# Designing a minibinder against a cupin type-2 domain-containing protein

The target is a cupin type-2 domain-containing protein.

Target sequence: MPKVSKETASQVQEFGPVTDRREEMSGYSVEFVSFGADADLDGPLQSLPGGACQCPHWGYVIAGRMRAVLGDQEEVYQAGDAFYLPPGHRPYVDAGTELLQFSPTDELARTEQAIAEWMSRQQGATA

Starting binder sequence: SKASKERIFKRIVRMVAIMGFPNSEQEYNDAIEFIERMIKEAESEEDREFIRQFLKMFKRMKKNYLKRKARESKGGGSNQ

Here is the predicted structure of the unmutated complex.
Amino acid sequence: MPKVSKETASQVQEFGPVTDRREEMSGYSVEFVSFGADADLDGPLQSLPGGACQCPHWGYVIAGRMRAVLGDQEEVYQAGDAFYLPPGHRPYVDAGTELLQFSPTDELARTEQAIAEWMSRQQGATA
Amino acid sequence: SKASKERIFKRIVRMVAIMGFPNSEQEYNDAIEFIERMIKEAESEEDREFIRQFLKMFKRMKKNYLKRKARESKGGGSNQ
């Protein structure tokens, strides 16, 4: 029976003040995301040409605070809250926040494929 | 190798999936620094050259972003 923690996740990437720690478990991608600074995260799928959907996230706020806007709706999540972030949301995350989130691997792969296709077009247009 | 190029590309795609496309000067700087670190860690010149293509792309995107923001700022405050 598998488990993962922040310290044992096999896929670690640091993007400036944001660190993503990921492990694949039984059809889900499990992520621990740490924010060293305030972040206004524009959902990656909202800005993709062709309307690729943002991967849904189910999660838990380990520490800190996150505010999310969806259309004219707004919700604040703090340490101890479980959450669901549907496509189209825009999160604003406070410095010091740590999130645990789960995404179906198939949905995440589809999202990443859409990003990959967009990036390939950009390289072709530049050439 | 084919496997290392695939791994490199997936890491960059994952950055965009997590952070979104950069939408501030700081976010562009963070993305560029991540890609520069990938170049430093690469073990072959073939891999470094592959990663440099993405570095060039993100630097061009940053340049275009900054030009656009400079026009917006001048339009808002330059008449005074």
């Amino acid at each position: 029976m598998p488990k993962v923690s922040k310290e044992t996740a096999s896929q670690v990437q640091e993007f400036g003040p944001v660190t993503d720690r990921r492990e694949e478990m039984s059809g889900y991608s499990v992520e621990f995301v740490s924010f060293g600074a305030d972040a206004d995260l524009d959902g990656p799928l909202q800005s993709l040409p062709g309307g690729a959907c943002q991967c849904p996230h189910w999660g838990y706020v380990i520490a800190g605070r996150m505010r999310a806007v969806l259309g004219d709706q707004e919700e604040v999540y703090q340490a101890g809250d479980a959450f669901y972030l549907p496509p189209g949301h825009r999160p604003y995350v406070d410095a010091g926040t740590e999130l645990l989130q789960f995404s179906p691997t198939d949905e995440l792969a589809r999202t990443e494929q859409a990003i990959a296709e967009w990036m390939s077009r950009q390289q072709g247009a530049t050439a | 190798s084919k496997a290392s190029k695939e791994r490199i590309f997936k890491r960059i795609v994952r950055m965009v999936a997590i952070m979104g496309f950069p939408n501030s000067e700081q976010e562009y700087n963070d993305a560029i620094e991540f890609i520069e670190r990938m170049i430093k860690e690469a073990e072959s010149e073939e891999d470094r050259e592959f990663i440099r293509q993405f570095l060039k792309m993100f630097k061009r995107m940053k340049k275009n972003y900054l030009k656009r923001k400079a026009r917006e700022s001048k339009g808002g405050g330059s008449n005074q």

Every structure and binding outcome here comes from computation rather than experiment.

## The binder's helices and first loop

The first candidate changes M to G at position 19, in binder helix 1, and F to W at position 21, in the following loop. The starting design has no reliable placement on the target, so neither old residue has known contacts. Scoring places the pair's predicted binding below that of the starting design, which remains the incumbent. The candidate cannot be placed either, so contacts do not explain the decline.

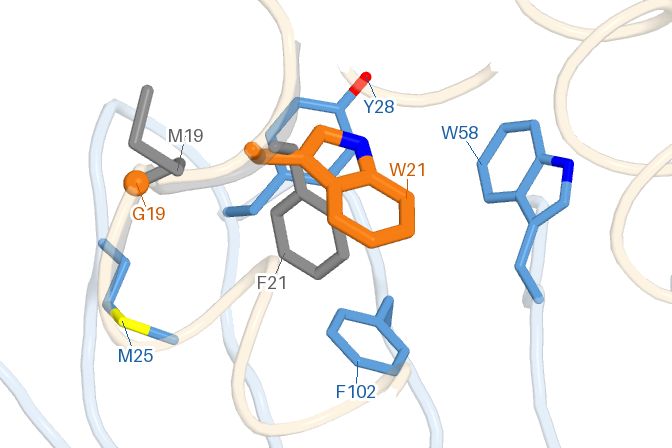
M to G at position 19 and F to W at position 21, with the old binder laid onto the new pose, old side chains in gray, new ones in orange, and target M25, Y28, W58 and F102 in blue. Each close-up shows one of several predicted models, with close polar atoms joined by dashes; only those that persist from model to model count as bonds in the text.

The next candidate changes V to M at position 13, in helix 1, and R to D at position 60, in helix 3, again with no known contacts for the old residues. These mutations weaken predicted affinity and are dropped. The pose remains uncertain, and their effects cannot be separated.

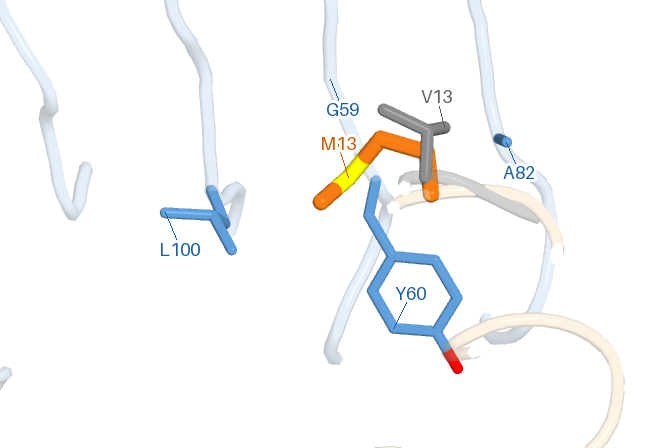
V to M at position 13, with the old binder laid onto the new pose near target G59, Y60, A82 and L100.

D to Y at position 30 replaces an acidic helix 2 residue that has no assigned partner. This candidate's modelled binding is stronger than the incumbent's, and it takes over. The binder now has a defined pose, with its Y30 resting on target G16 and P17. Glycine leaves the backbone exposed and proline offers a nonpolar ring, so this target loop probably suits an aromatic face better than a carboxylate.

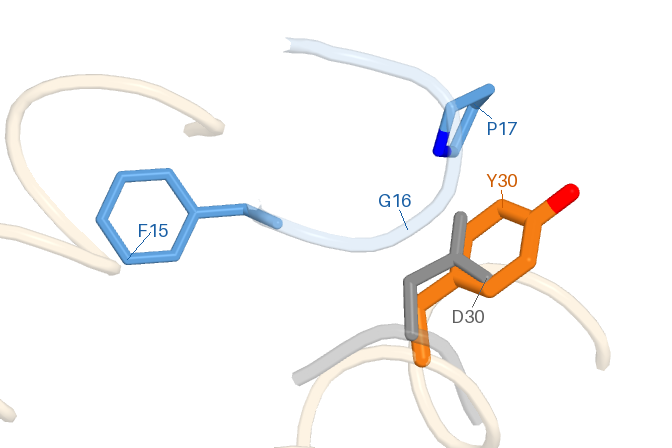
D to Y at position 30, beside target F15, G16 and P17.

In helix 1, R to L at position 14 comes together with I to P at position 18. Binder R14 forms a salt bridge with target D20 and lies against target Q13 and the like-charged R22, while binder I18 touches target F15 and D20. In silico, affinity declines sharply relative to the incumbent, and neither mutation is kept. No dependable pose remains. Leucine cannot make the salt bridge and proline tends to break helices, so either could be responsible.

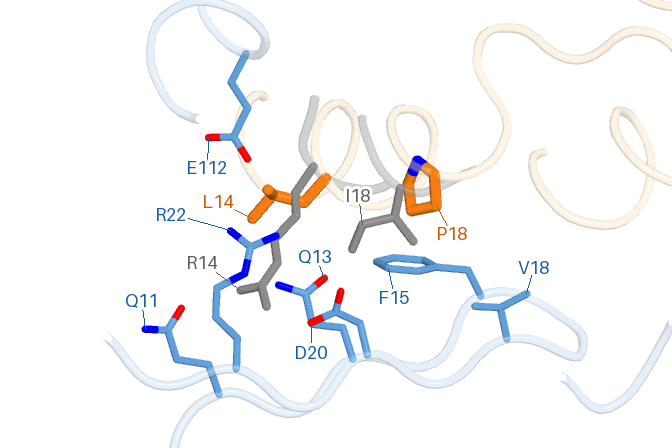
R to L at position 14 and I to P at position 18, laid onto the earlier pose near target Q13, F15, D20 and R22.

F to V at position 21 shrinks a loop residue that sits against target L45, L48 and W118. The prediction is that this probably impairs binding, so the incumbent stands. The candidate has no clear docking position, which suggests that this version of the binder relies on the ring's reach into that hydrophobic patch.

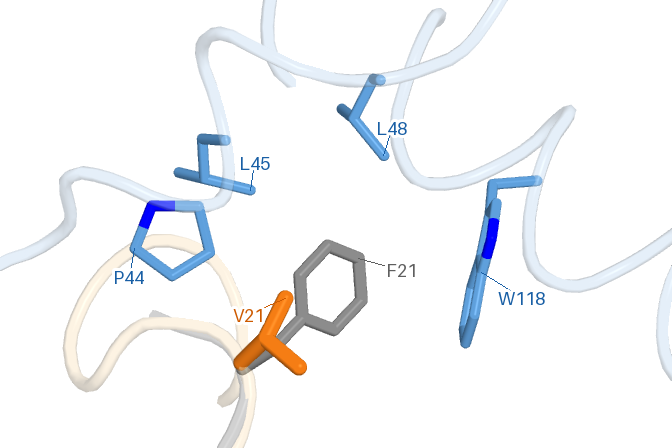
F to V at position 21, laid onto the earlier pose near target P44, L45, L48 and W118.

## The target helix around M119 and Q123

F to H at position 54 alters a helix 3 residue that contacts target Q123. Scoring puts its predicted binding about level with the incumbent's, and the mutation is not adopted. The histidine only grazes target M119 and Q123. Elsewhere, binder R11 gains a backbone hydrogen bond to target Q13 and binder M57 meets target Q123, while binder F21 loses target L45. These shifts may roughly cancel.

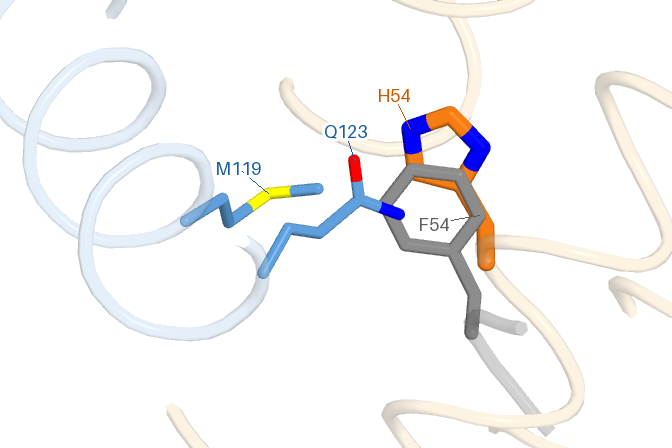
F to H at position 54, beside target M119 and Q123.

The next candidate pairs F to V at position 9, in helix 1, with F to H at position 54. Binder F9 lies against target A116 and M119, and binder F54 against target Q123. The pair improves predicted affinity, and both mutations enter the incumbent. Binder V9 just brushes target A116, binder H54 rests on target Q123, and the backbone hydrogen bond from binder R11 to target Q13 appears again. Since the histidine alone makes little difference, the gain points to V9, by itself or in combination with it. A smaller side chain may let helix 1 settle more comfortably against the target helix.

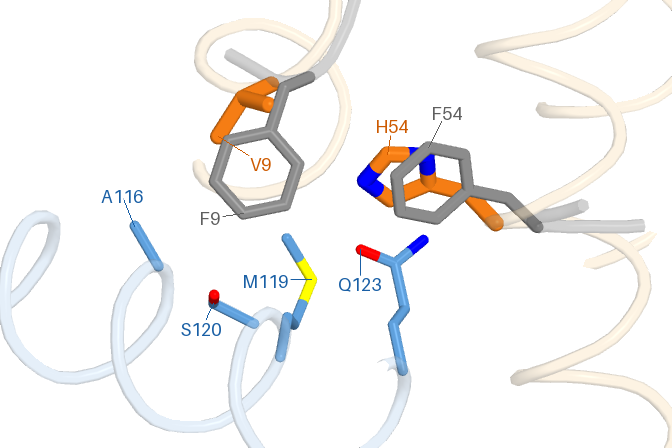
F to V at position 9 and F to H at position 54, beside target A116, M119, S120 and Q123.

## The binder loop and its flanks

F to V at position 21 is now combined with E to K at position 27, in helix 2. In the incumbent, F21 contacts target L48 and W118, and E27 lightly touches target D40. Assessed against the target, this candidate has stronger computed binding, and it becomes the incumbent. Binder V21 sits against target P49 and W118, while binder K27 skims the target loop from L41 to P44. Binder Y30 gains target L41 and binder F34 gains target Q13, though binder M19 loses target F15.

Lysine plausibly suits a loop carrying target D40 and D42 better than glutamate does. However, it is never tested alone, and the earlier valine candidate had different residues at positions 9 and 54, so the credit stays with the pair.

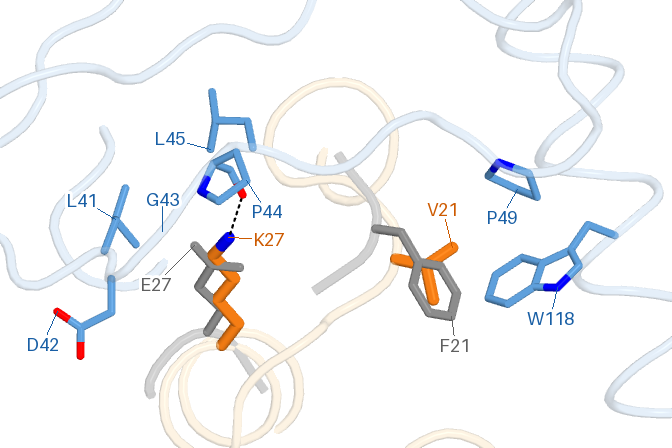
F to V at position 21 and E to K at position 27, beside target L41 to L45, P49 and W118.

A to P at position 17 changes a helix 1 residue that makes only glancing contact with target I115. In silico, affinity falls far below the incumbent's, and alanine stays. The candidate cannot be placed with confidence. Because the old contact is so slight, the likelier cause is the backbone: proline lacks the amide hydrogen that a helix needs and may kink this one.

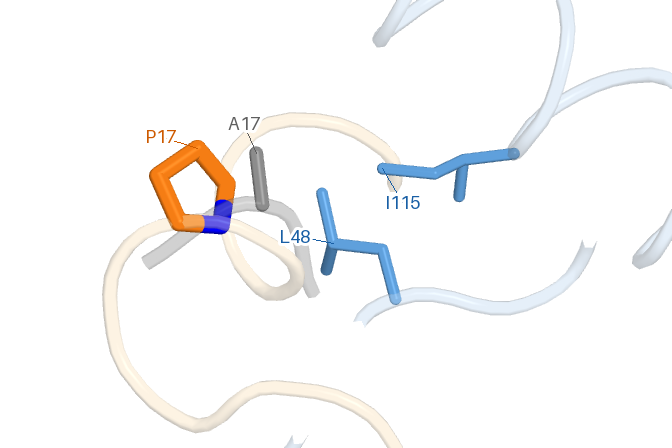
A to P at position 17, laid onto the earlier pose near target L48 and I115.

Another candidate changes V to P at position 21 and Y to D at position 30. Binder V21 touches target P49 and W118, and binder Y30 covers target G16, P17 and L41. According to the model, the pair probably impairs binding severely, and it is discarded. No trustworthy pose results. Undoing the tyrosine that first gave a defined pose is a likely cause, although proline may also distort the binder loop.

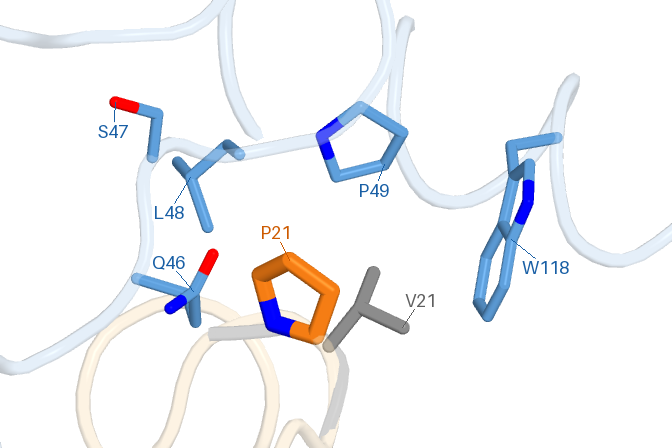
V to P at position 21, laid onto the earlier pose near target Q46, S47, L48, P49 and W118.

## Contacts from binder helices 3 and 2

In helix 3, Q to W at position 53 accompanies H to D at position 54. Binder Q53 is at the edge of contact with target Q123, while binder H54 both leans on it and hydrogen bonds to it. Scoring places predicted binding far below that of the incumbent, which is retained. The pose becomes uncertain. Aspartate may fail to replace the histidine's contacts, or tryptophan may be too bulky, and this candidate cannot distinguish the two.

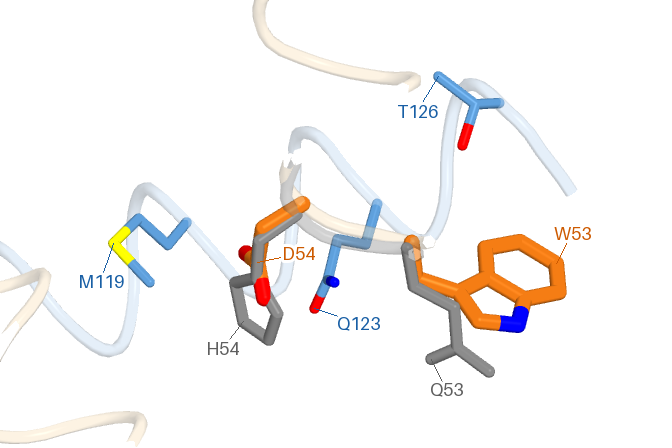
Q to W at position 53 and H to D at position 54, laid onto the earlier pose near target M119, Q123 and T126.

Y to F at position 30 removes the hydroxyl from the ring lying on target G16, P17 and L41. This leaves predicted affinity about as it is, and the incumbent keeps tyrosine. Phenylalanine touches the same target residues, suggesting that the ring matters more than the hydroxyl. Binder M19 and S24 pick up target F15 and D42 respectively, binder R60 hydrogen bonds to target T126, and binder F34 loses target E14, all with little net effect.

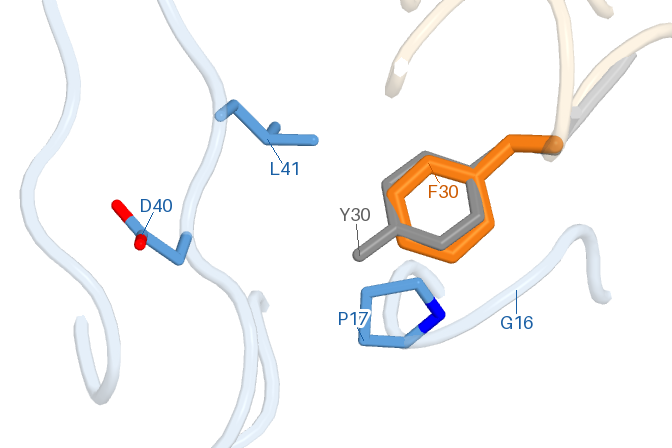
Y to F at position 30, beside target G16, P17, D40 and L41.

## The face of binder helix 1

V to A at position 13 trims a side chain that contacts target E112, I115, A116 and M119. The alanine candidate's modelled binding is stronger than the incumbent's, and it is carried forward. Binder A13 keeps only target E112 and I115, but other contacts develop. Binder V9 now sits firmly on target A116, binder M19 regains target F15, and binder N23 hydrogen bonds to the backbone of target P44. Less bulk here probably lets the surrounding surfaces fit together, and alanine's preference for helices may also help.

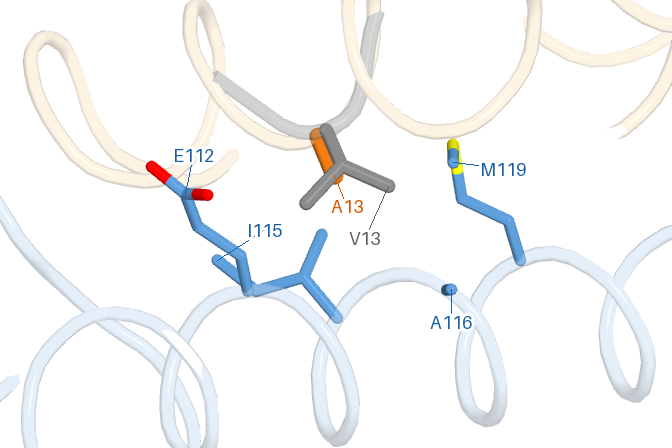
V to A at position 13, beside target E112, I115, A116 and M119.

A to M at position 13 puts a long side chain where alanine meets target E112 and I115. In silico, affinity drops steeply relative to the incumbent, so alanine remains. The model finds no convincing placement. With alanine also ahead of valine, the simplest inference is that there is little room against the target helix. The earlier candidate containing this methionine is consistent with that, though it carries a second mutation.

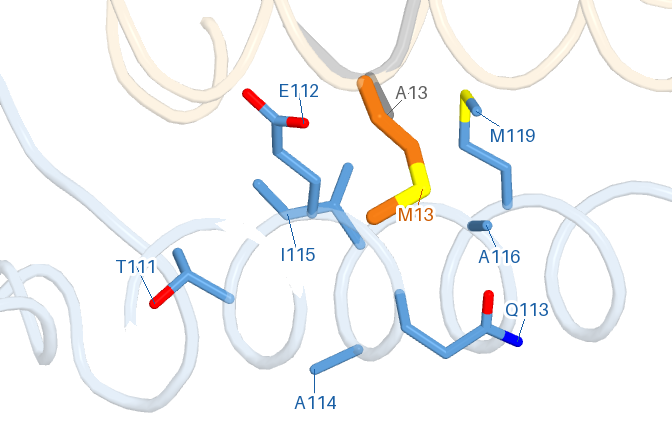
A to M at position 13, laid onto the earlier pose near target E112, I115, A116 and M119.

M to R at position 15 is paired with I to Y at position 18. Both old residues lie against target F15, and binder I18 also touches target D20. The pair is expected to impair binding greatly and is not kept. Without a reliable pose, the cause is open: arginine brings charge to a nonpolar contact, while tyrosine may crowd it.

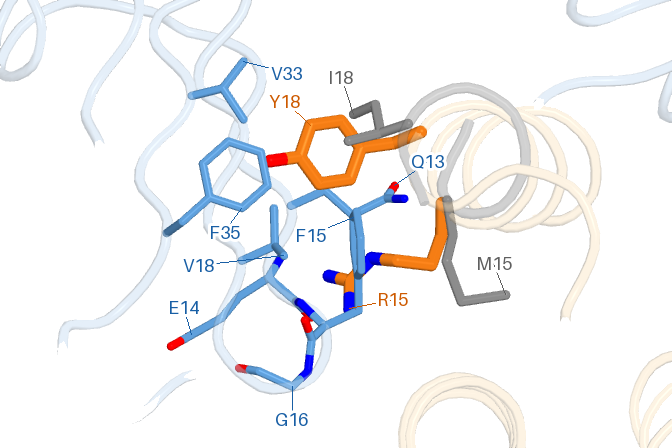
M to R at position 15 and I to Y at position 18, laid onto the earlier pose near target Q13, F15, V18 and V33.

I to V at position 18 takes one carbon from the side chain touching target F15 and D20. Scoring places predicted binding roughly level with the incumbent's, and isoleucine stays. Valine holds the same partners, while binder V21 gains a backbone-to-backbone hydrogen bond with target Q46 and binder F34 loses target Q13. Either branched, nonpolar side chain seems to fit.

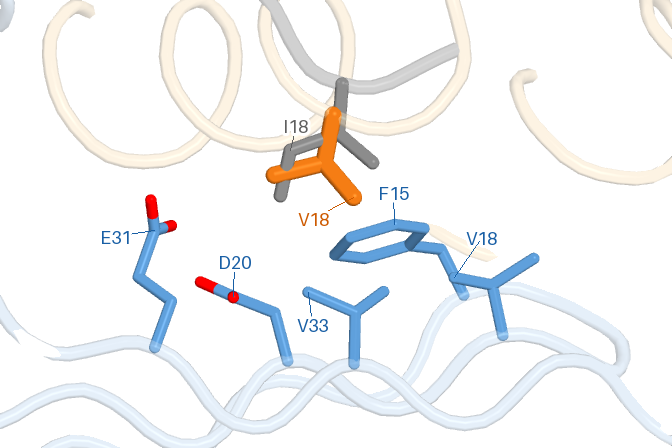
I to V at position 18, beside target F15, V18, D20, E31 and V33.

## The whole interface

The best design overall is the candidate that introduces alanine at position 13. Its predicted binding is far better than the starting design's, and its interface is modelled with confidence. It carries F to V at position 9, V to A at position 13, F to V at position 21, E to K at position 27, D to Y at position 30 and F to H at position 54.

Final binder sequence: SKASKERIVKRIARMVAIMGVPNSEQKYNYAIEFIERMIKEAESEEDREFIRQHLKMFKRMKKNYLKRKARESKGGGSNQ

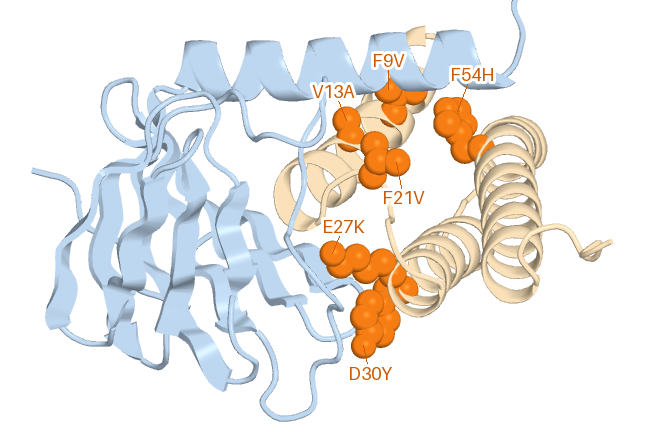
The final complex, with the target in pale blue, the binder in pale orange and the side chains that differ from the start as orange spheres.

## What the target wants from a binder

The predictions favor an unbroken helix 1 with small side chains facing the target helix: alanine at position 13 against target E112 and I115, and probably valine at position 9 against target A116. Toward the target strands, they favor keeping nonpolar M15, M19 and I or V at position 18 around target F15, with binder R14 paired to target D20. Support for positions 14 and 15, and for 19, comes only from contacts and paired mutations.

In helix 2, they favor an aromatic ring, Y or F, at position 30 over target G16, P17 and L41. Binder K27, which hydrogen bonds to the backbone of target D42 and P44 in the final model, is favored together with binder V21 against target L48 and W118. In helix 3, either H or F at position 54 suits target Q123.

The predictions argue against proline in helix 1, bulk at position 13 and aspartate at position 30. They also advise caution in shrinking position 21 without the accompanying mutations. The pairings of R15 with Y18 and of W53 with D54 in the binder are strongly disfavored as well, although the responsible member of each is unresolved.